The starting design was a nanobody that sat with all three CDR loops against its target, a BrnT family toxin from Moraxella.

Target: MPTFQIYGVTFHWRDDKWYATYDRRNIEIEEAVSVFEDPYRMTDIDNRFDYDEMRMITVGLSNKSRLLTVAWVEIDEQNIKIITAFKAGHNQTEGYYAYRQI

Starting design: QVQLVESGGGMVQPGGSLRLSCAASGFNLRYFNMSWVRRAPGKGPEWVSVIRGMGDETSYADSVEGRFTISRDNAKNTLYLQMNSLKPEDTALYYCARLTAPTRPGGGEYWGQGTQVTVSS

The two are predicted to dock like this:
Amino acid sequence: MPTFQIYGVTFHWRDDKWYATYDRRNIEIEEAVSVFEDPYRMTDIDNRFDYDEMRMITVGLSNKSRLLTVAWVEIDEQNIKIITAFKAGHNQTEGYYAYRQI
Amino acid sequence: QVQLVESGGGMVQPGGSLRLSCAASGFNLRYFNMSWVRRAPGKGPEWVSVIRGMGDETSYADSVEGRFTISRDNAKNTLYLQMNSLKPEDTALYYCARLTAPTRPGGGEYWGQGTQVTVSS
Repeated sequence: MPTFQIYGVTFHWRDDKWYATYDRRNIEIEEAVSVFEDPYRMTDIDNRFDYDEMRMITVGLSNKSRLLTVAWVEIDEQNIKIITAFKAGHNQTEGYYAYRQI
Repeated sequence: QVQLVESGGGMVQPGGSLRLSCAASGFNLRYFNMSWVRRAPGKGPEWVSVIRGMGDETSYADSVEGRFTISRDNAKNTLYLQMNSLKPEDTALYYCARLTAPTRPGGGEYWGQGTQVTVSS
């Protein structure tokens, strides 16, 4: 199973689950991971649902210049698991550009 | 419960130095963009510095660049601001803030109580 490392953090994913929905999203895992190289990326706790684990979301520009929302969870201090990615919504887009100037 | 507690302020003469600390609890500091903001007497909030989550990219307001250094110690879950060559105009109440992804309207910054920095002769 391939992995990526950025800033000493290893990124994991379920390859079978990722590509089960790929045609609808048309987002490669490499593009989702590239969001973490956006210096203006913004991260928050994902409170959209009552999850069993604390989920995080990161909003940022991908290496294809698309604003994406990436959902992920911390495995441990050096490892995270990417759950899903999708195009950022209206509120996320508005907020991203409001904070970009910081 | 998310908390941010600032400390390290005090009185110092012009040209002096101070190091501010911000102890974070209730979240893992390393993943979030963190900032220092200050409020001088009779003025609104002024952005001072930002450090980005994971990658530790930093940026500074023009008024402090070259004199202030933001950093963090992820093992202690603590944010720092090293302030050198202090000037009277740096006198302010200093706050640390967590900058969050904008998934909620009005979401975002968590401010501690602040720590006072006073620079005078």

With each chain numbered sequentially, CDR1 lay on strands bearing the target's Thr43, Trp72 and Glu74, CDR2 met its Phe36 and Arg41, and CDR3 reached its Asp44 and Gly95. All structures and binding changes here were predicted by a model, not measured. Each design was built on the reference, the best one so far.

## Design 1

Asn33Asp altered a residue hydrogen-bonded to the target's Arg41 backbone, and Gly55Glu one that grazed its Tyr7 and Arg41. Computed binding went down. The nanobody could not be placed reliably, perhaps because neither carboxylate fitted, despite the arginine nearby.

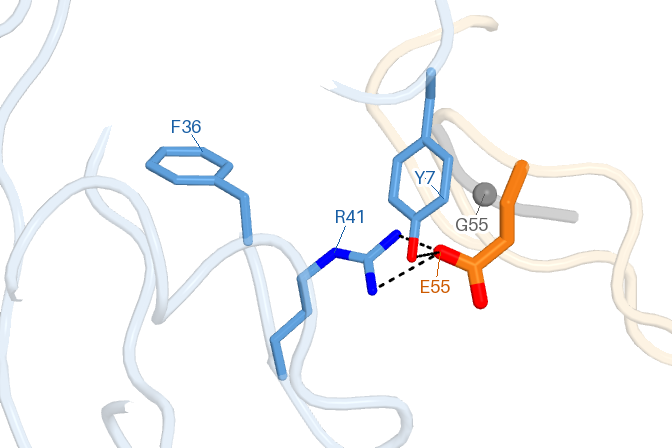
Gly55Glu near target Tyr7 and Arg41, with the old residue gray, the new orange and the target's residues blue. Here and below, any dashes link polar atoms that lie close in one sampled model; some don't hold up in repeat predictions, and the text doesn't count them.

## Design 2

Tyr31Phe came with Arg98Glu and Pro102Val. Tyr31 had touched target Trp72 and hydrogen-bonded to Glu74, Arg98 had brushed target Asp44, and Pro102 had rested on target Gly95. Computed binding went up, making this the reference. Phe31 lost the hydrogen bond but added target Val9 and Ile80, suggesting that a nonpolar ring suited this patch. Glu98 and Val102 made little contact.

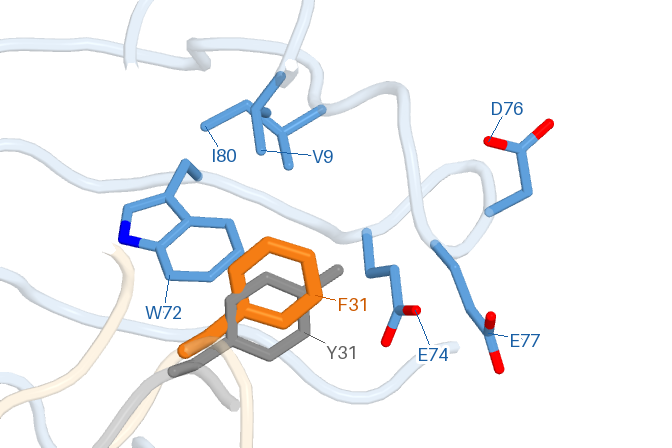
Tyr31Phe among target Val9, Trp72, Glu74 and Ile80.

## Design 3

Met54Asp replaced a side chain lying against target Tyr7, Val9, Phe11 and Phe36, and Glu57Phe one that skimmed target Pro39. Computed binding went down sharply, with no dependable placement. Burying a charge among hydrophobic residues was a likely cost.

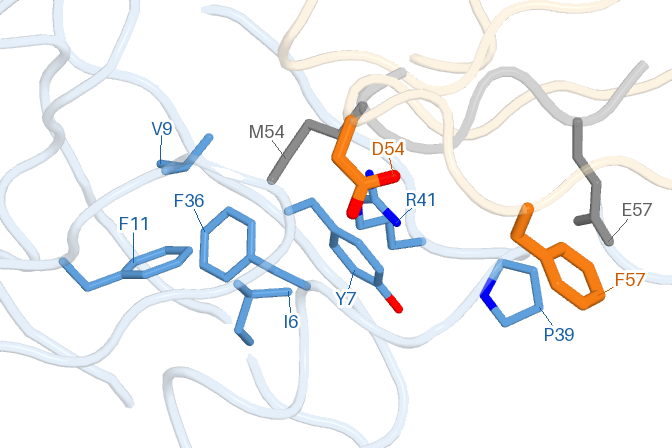
Met54Asp and Glu57Phe near target Val9, Phe36 and Pro39.

## Design 4

Met54Phe changed the same hydrophobic contact, alongside Gly55Ser, near target Tyr7 and Arg41, and Gly108Phe, at a position without a regular partner. Computed binding rose, and all three were carried forward. Phe54 lay against target Val9, Phe36, Trp72 and Ile80, while Ser55 touched target Tyr7 and hydrogen-bonded to Arg41. Either could explain the gain; Phe108 still lacked a partner.

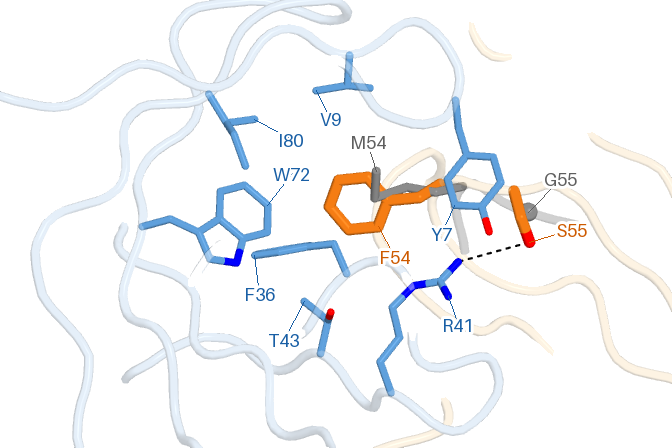
Met54Phe and Gly55Ser with target Tyr7, Phe36, Arg41 and Trp72.

## Design 5

Phe54Asn and Ser55Phe replaced those two contact residues, and Thr103Lys a threonine hydrogen-bonded to target Asp44. Computed binding fell steeply, and the complex became uncertain. A small polar amide was probably a poor substitute for the ring at 54.

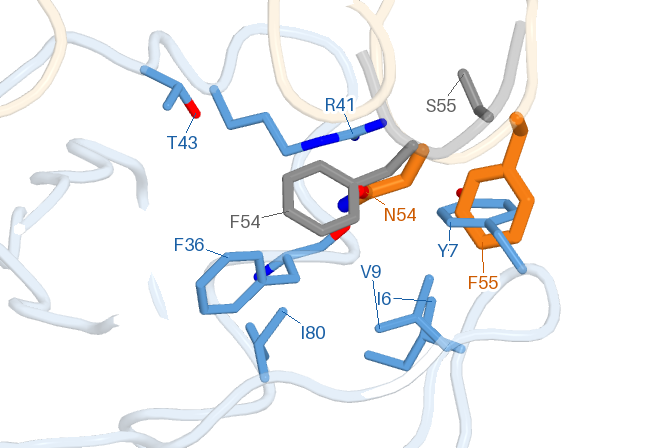
Phe54Asn and Ser55Phe, laid onto the earlier pose, near target Tyr7, Phe36 and Arg41.

## Design 6

The changes were Phe31His, Phe32Leu and Ala101Ile. Phe31 had touched target Trp72, Glu74, Glu77 and Ile80; Phe32, target Thr43, Asp44, Ile45 and Met56; and Ala101, target Met42. Computed binding went down. Leu32 kept its partners and Ile101 reached more, but His31 held only target Trp72 and a hydrogen bond to Glu74. Lost nonpolar packing there may have outweighed the additions.

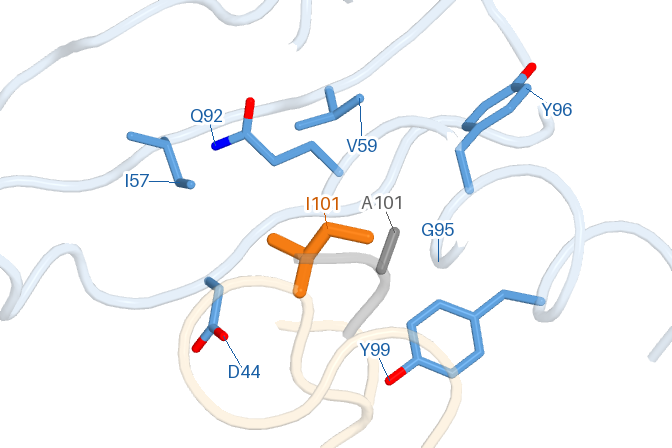
Ala101Ile among target Val59, Gln92, Tyr96 and Tyr99.

## Design 7

Asn28Arg and Arg30Tyr replaced residues hydrogen-bonded, respectively, to target Glu74 and to the backbone of target Tyr7 and Glu77. Ala101Leu enlarged the residue on target Met42. The result was lower computed binding. Arg28 formed salt bridges to both glutamates, but Tyr30 and Phe31 lost contact with target Glu77, possibly a poor trade.

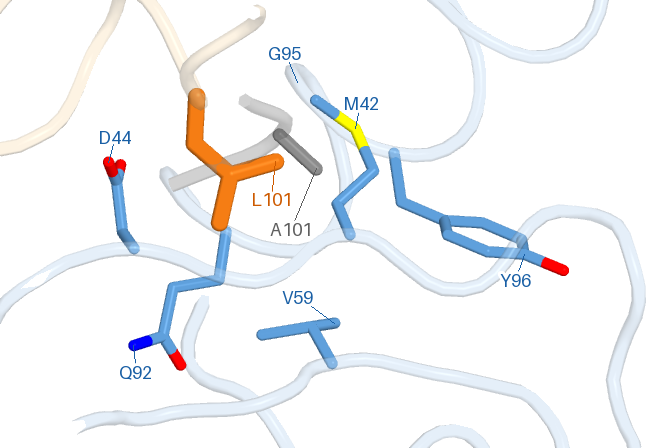
Ala101Leu beside target Met42 and Gly95.

## Design 8

Asn28Glu and Thr103Arg changed the hydrogen-bond partners of target Glu74 and Asp44, respectively. Computed binding went far down. No trustworthy arrangement emerged, though repulsion between Glu28 and the target's glutamates was a plausible cause.

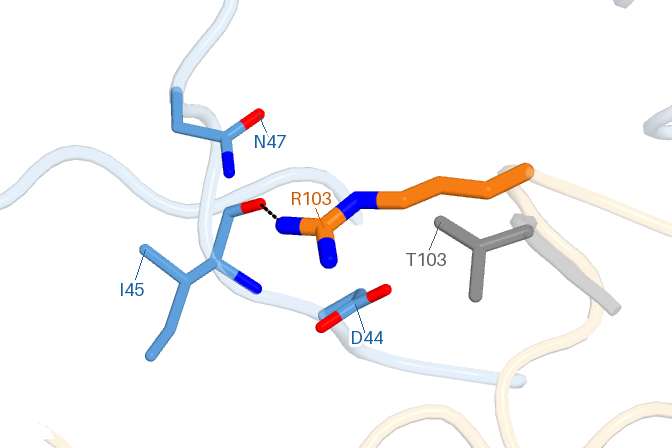
Thr103Arg near target Asp44, Ile45 and Asn47.

## Design 9

Arg30Phe, Phe54Tyr and Ser55Arg altered residues that held the target's backbone, hydrophobic patch and Arg41, respectively. Computed binding dropped heavily, leaving the pose in doubt. A buried hydroxyl at 54 or a positive charge beside target Arg41 could have contributed.

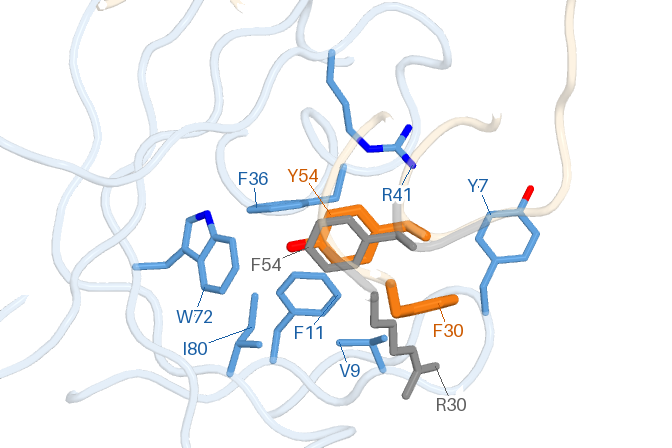
Phe54Tyr and Arg30Phe with target Tyr7, Val9, Phe36 and Trp72.

## Design 10

Phe31Val shrank the residue on target Trp72, Ser55Met removed the hydroxyl near target Arg41, and Leu99Tyr enlarged a residue touching target Met42 and Tyr99. Computed binding went down steeply. Without a reliable complex, contacts could not show which change mattered.

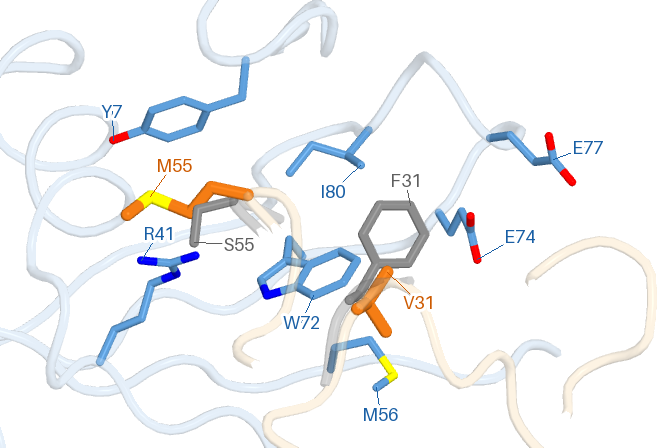
Phe31Val and Ser55Met near target Tyr7, Arg41 and Trp72.

## Design 11

Asn28Trp and Phe31Lys changed two neighbors of target Glu74. A large fall in computed binding followed. Lys31 formed a salt bridge with that glutamate, but the nanobody shifted, and neither Lys31 nor Phe54 lay against target Trp72. The new polar contacts apparently could not replace aromatic packing.

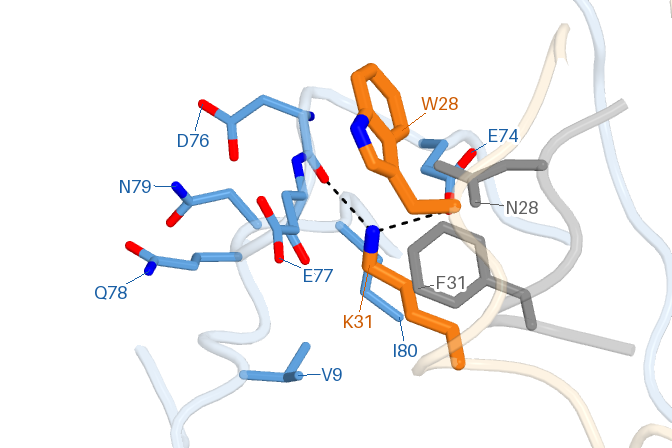
Phe31Lys and Asn28Trp beside target Glu74, Asp76 and Glu77.

## Design 12

Arg30Ala trimmed the side chain bonded to the target's Tyr7 and Glu77 backbone, and Phe32Met replaced the ring across its Thr43 to Ile45 and Met56. Computed binding declined. Ala30 made no lasting contact and Met32 missed target Ile45, losses that new hydrogen bonds to target Tyr99 seemingly did not offset.

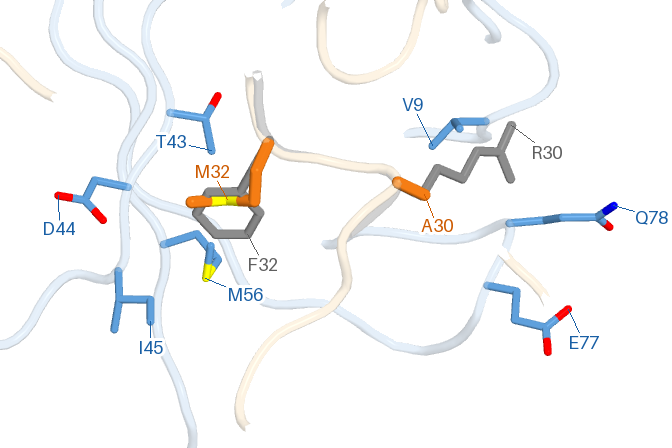
Phe32Met and Arg30Ala with target Thr43, Ile45, Met56 and Glu77.

## Design 13

Phe31Lys, at the contact with target Trp72, was joined by Val50Met, where there was no consistent contact, and Leu99Trp, against target Met42 and Tyr99. Computed binding went down greatly, and no clear pose remained. As in design 11, losing the ring at 31 may have hurt.

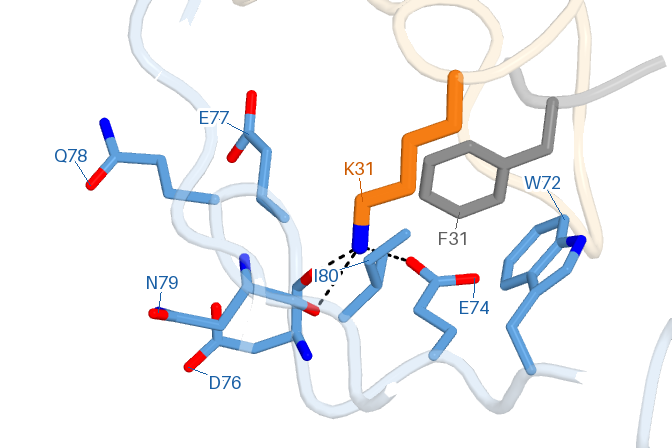
Phe31Lys near target Trp72, Glu74 and Ile80.

## Design 14

Phe54Tyr added a hydroxyl at the hydrophobic patch, while Gly26Leu and Glu57Ala changed residues that only grazed the target's Met54 and Pro39. Computed binding fell sharply, with placement uncertain. Sharing Tyr54 with design 9 cast suspicion on that hydroxyl, though neither design isolated it.

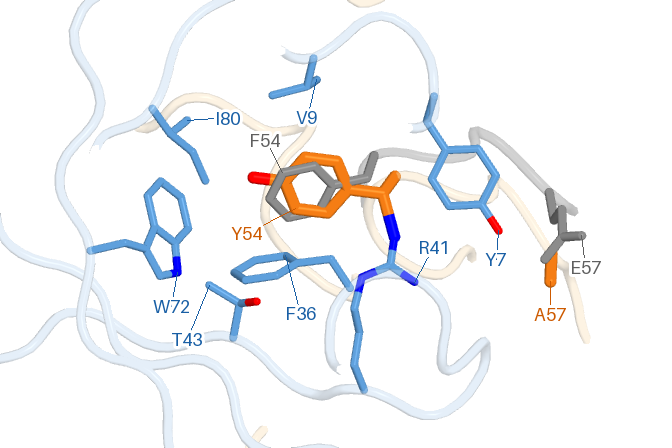
Phe54Tyr and Glu57Ala near target Val9, Phe36 and Arg41.

## Design 15

Glu98Met and Glu109Ala replaced two carboxylates lying close to target Asp44. Computed binding went up substantially, and this became the reference. Met98 packed against that aspartate, the binder's Tyr110 hydrogen-bonded to it, and Ala109 had no stable contact. Relief of charge repulsion was the likely reason, implying that Glu98 had been a liability carried along from design 2.

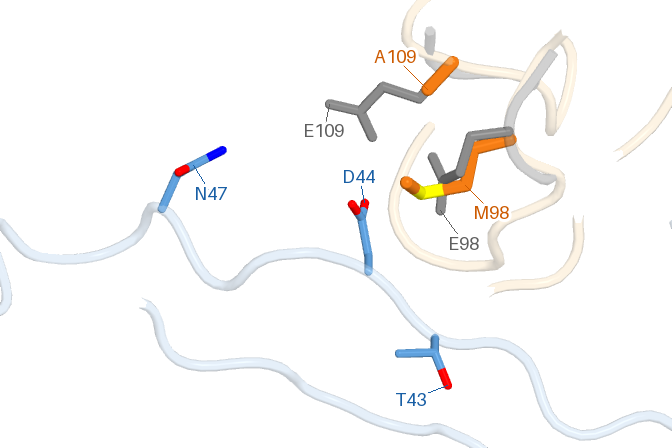
Glu98Met and Glu109Ala with target Thr43, Asp44 and Asn47.

## Design 16

Arg30Lys changed the residue bonded to the target's backbone, Asp56Gly one without a steady partner, and Ala101Gly one touching target Met42 and Gly95. Computed binding stayed about level, and the reference was kept. Lys30 retained the bond to target Glu77, Gly101 made only faint contact, and Tyr110 lost its bond to target Asp44, suggesting that this bond was dispensable.

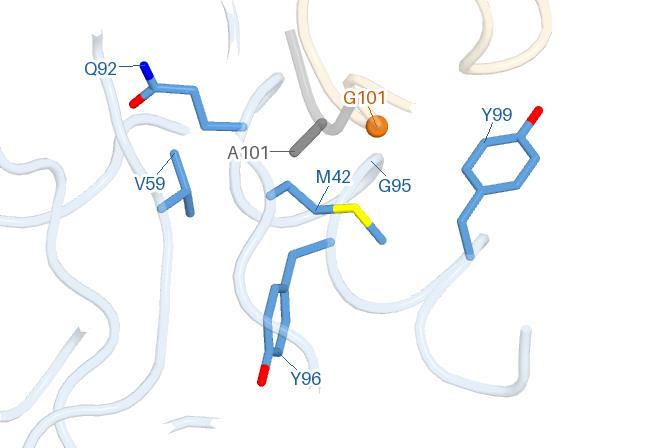
Ala101Gly near target Met42, Gly95 and Tyr99.

## What the predictions favored

Design 15 was the best overall, with computed binding far above the start. It carried Tyr31Phe, Met54Phe, Gly55Ser, Arg98Met, Pro102Val, Gly108Phe and Glu109Ala.

Final design: QVQLVESGGGMVQPGGSLRLSCAASGFNLRFFNMSWVRRAPGKGPEWVSVIRGFSDETSYADSVEGRFTISRDNAKNTLYLQMNSLKPEDTALYYCAMLTAVTRPGGFAYWGQGTQVTVSS

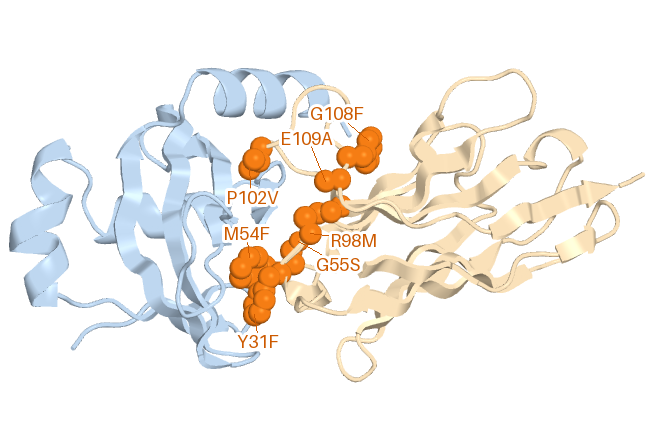
The final complex, with the target pale blue, the binder pale orange and side chains that differ from the start as orange spheres.

Because changes always came in groups, preferences at single positions remained inferences. The predictions favored phenylalanines at binder positions 31 and 54, sharing the hydrophobic surface around target Trp72 and Ile80, and another at 32 across target Thr43 to Ile45. Around these they favored hydrogen-bonding residues: Asn28 for target Glu74, arginine or lysine at 30 for the target's Glu77 backbone, and Asn33 and a small Ser55 for target Arg41. Near target Asp44, they favored uncharged side chains at binder positions 98 and 109.

The features to avoid, by the same predictions, were acids facing the target's acids, polar groups at 54, loss of the nonpolar ring at 31, and added bulk at 55, 99 or 101. Extra salt bridges or broader contact did not by themselves bring higher computed binding.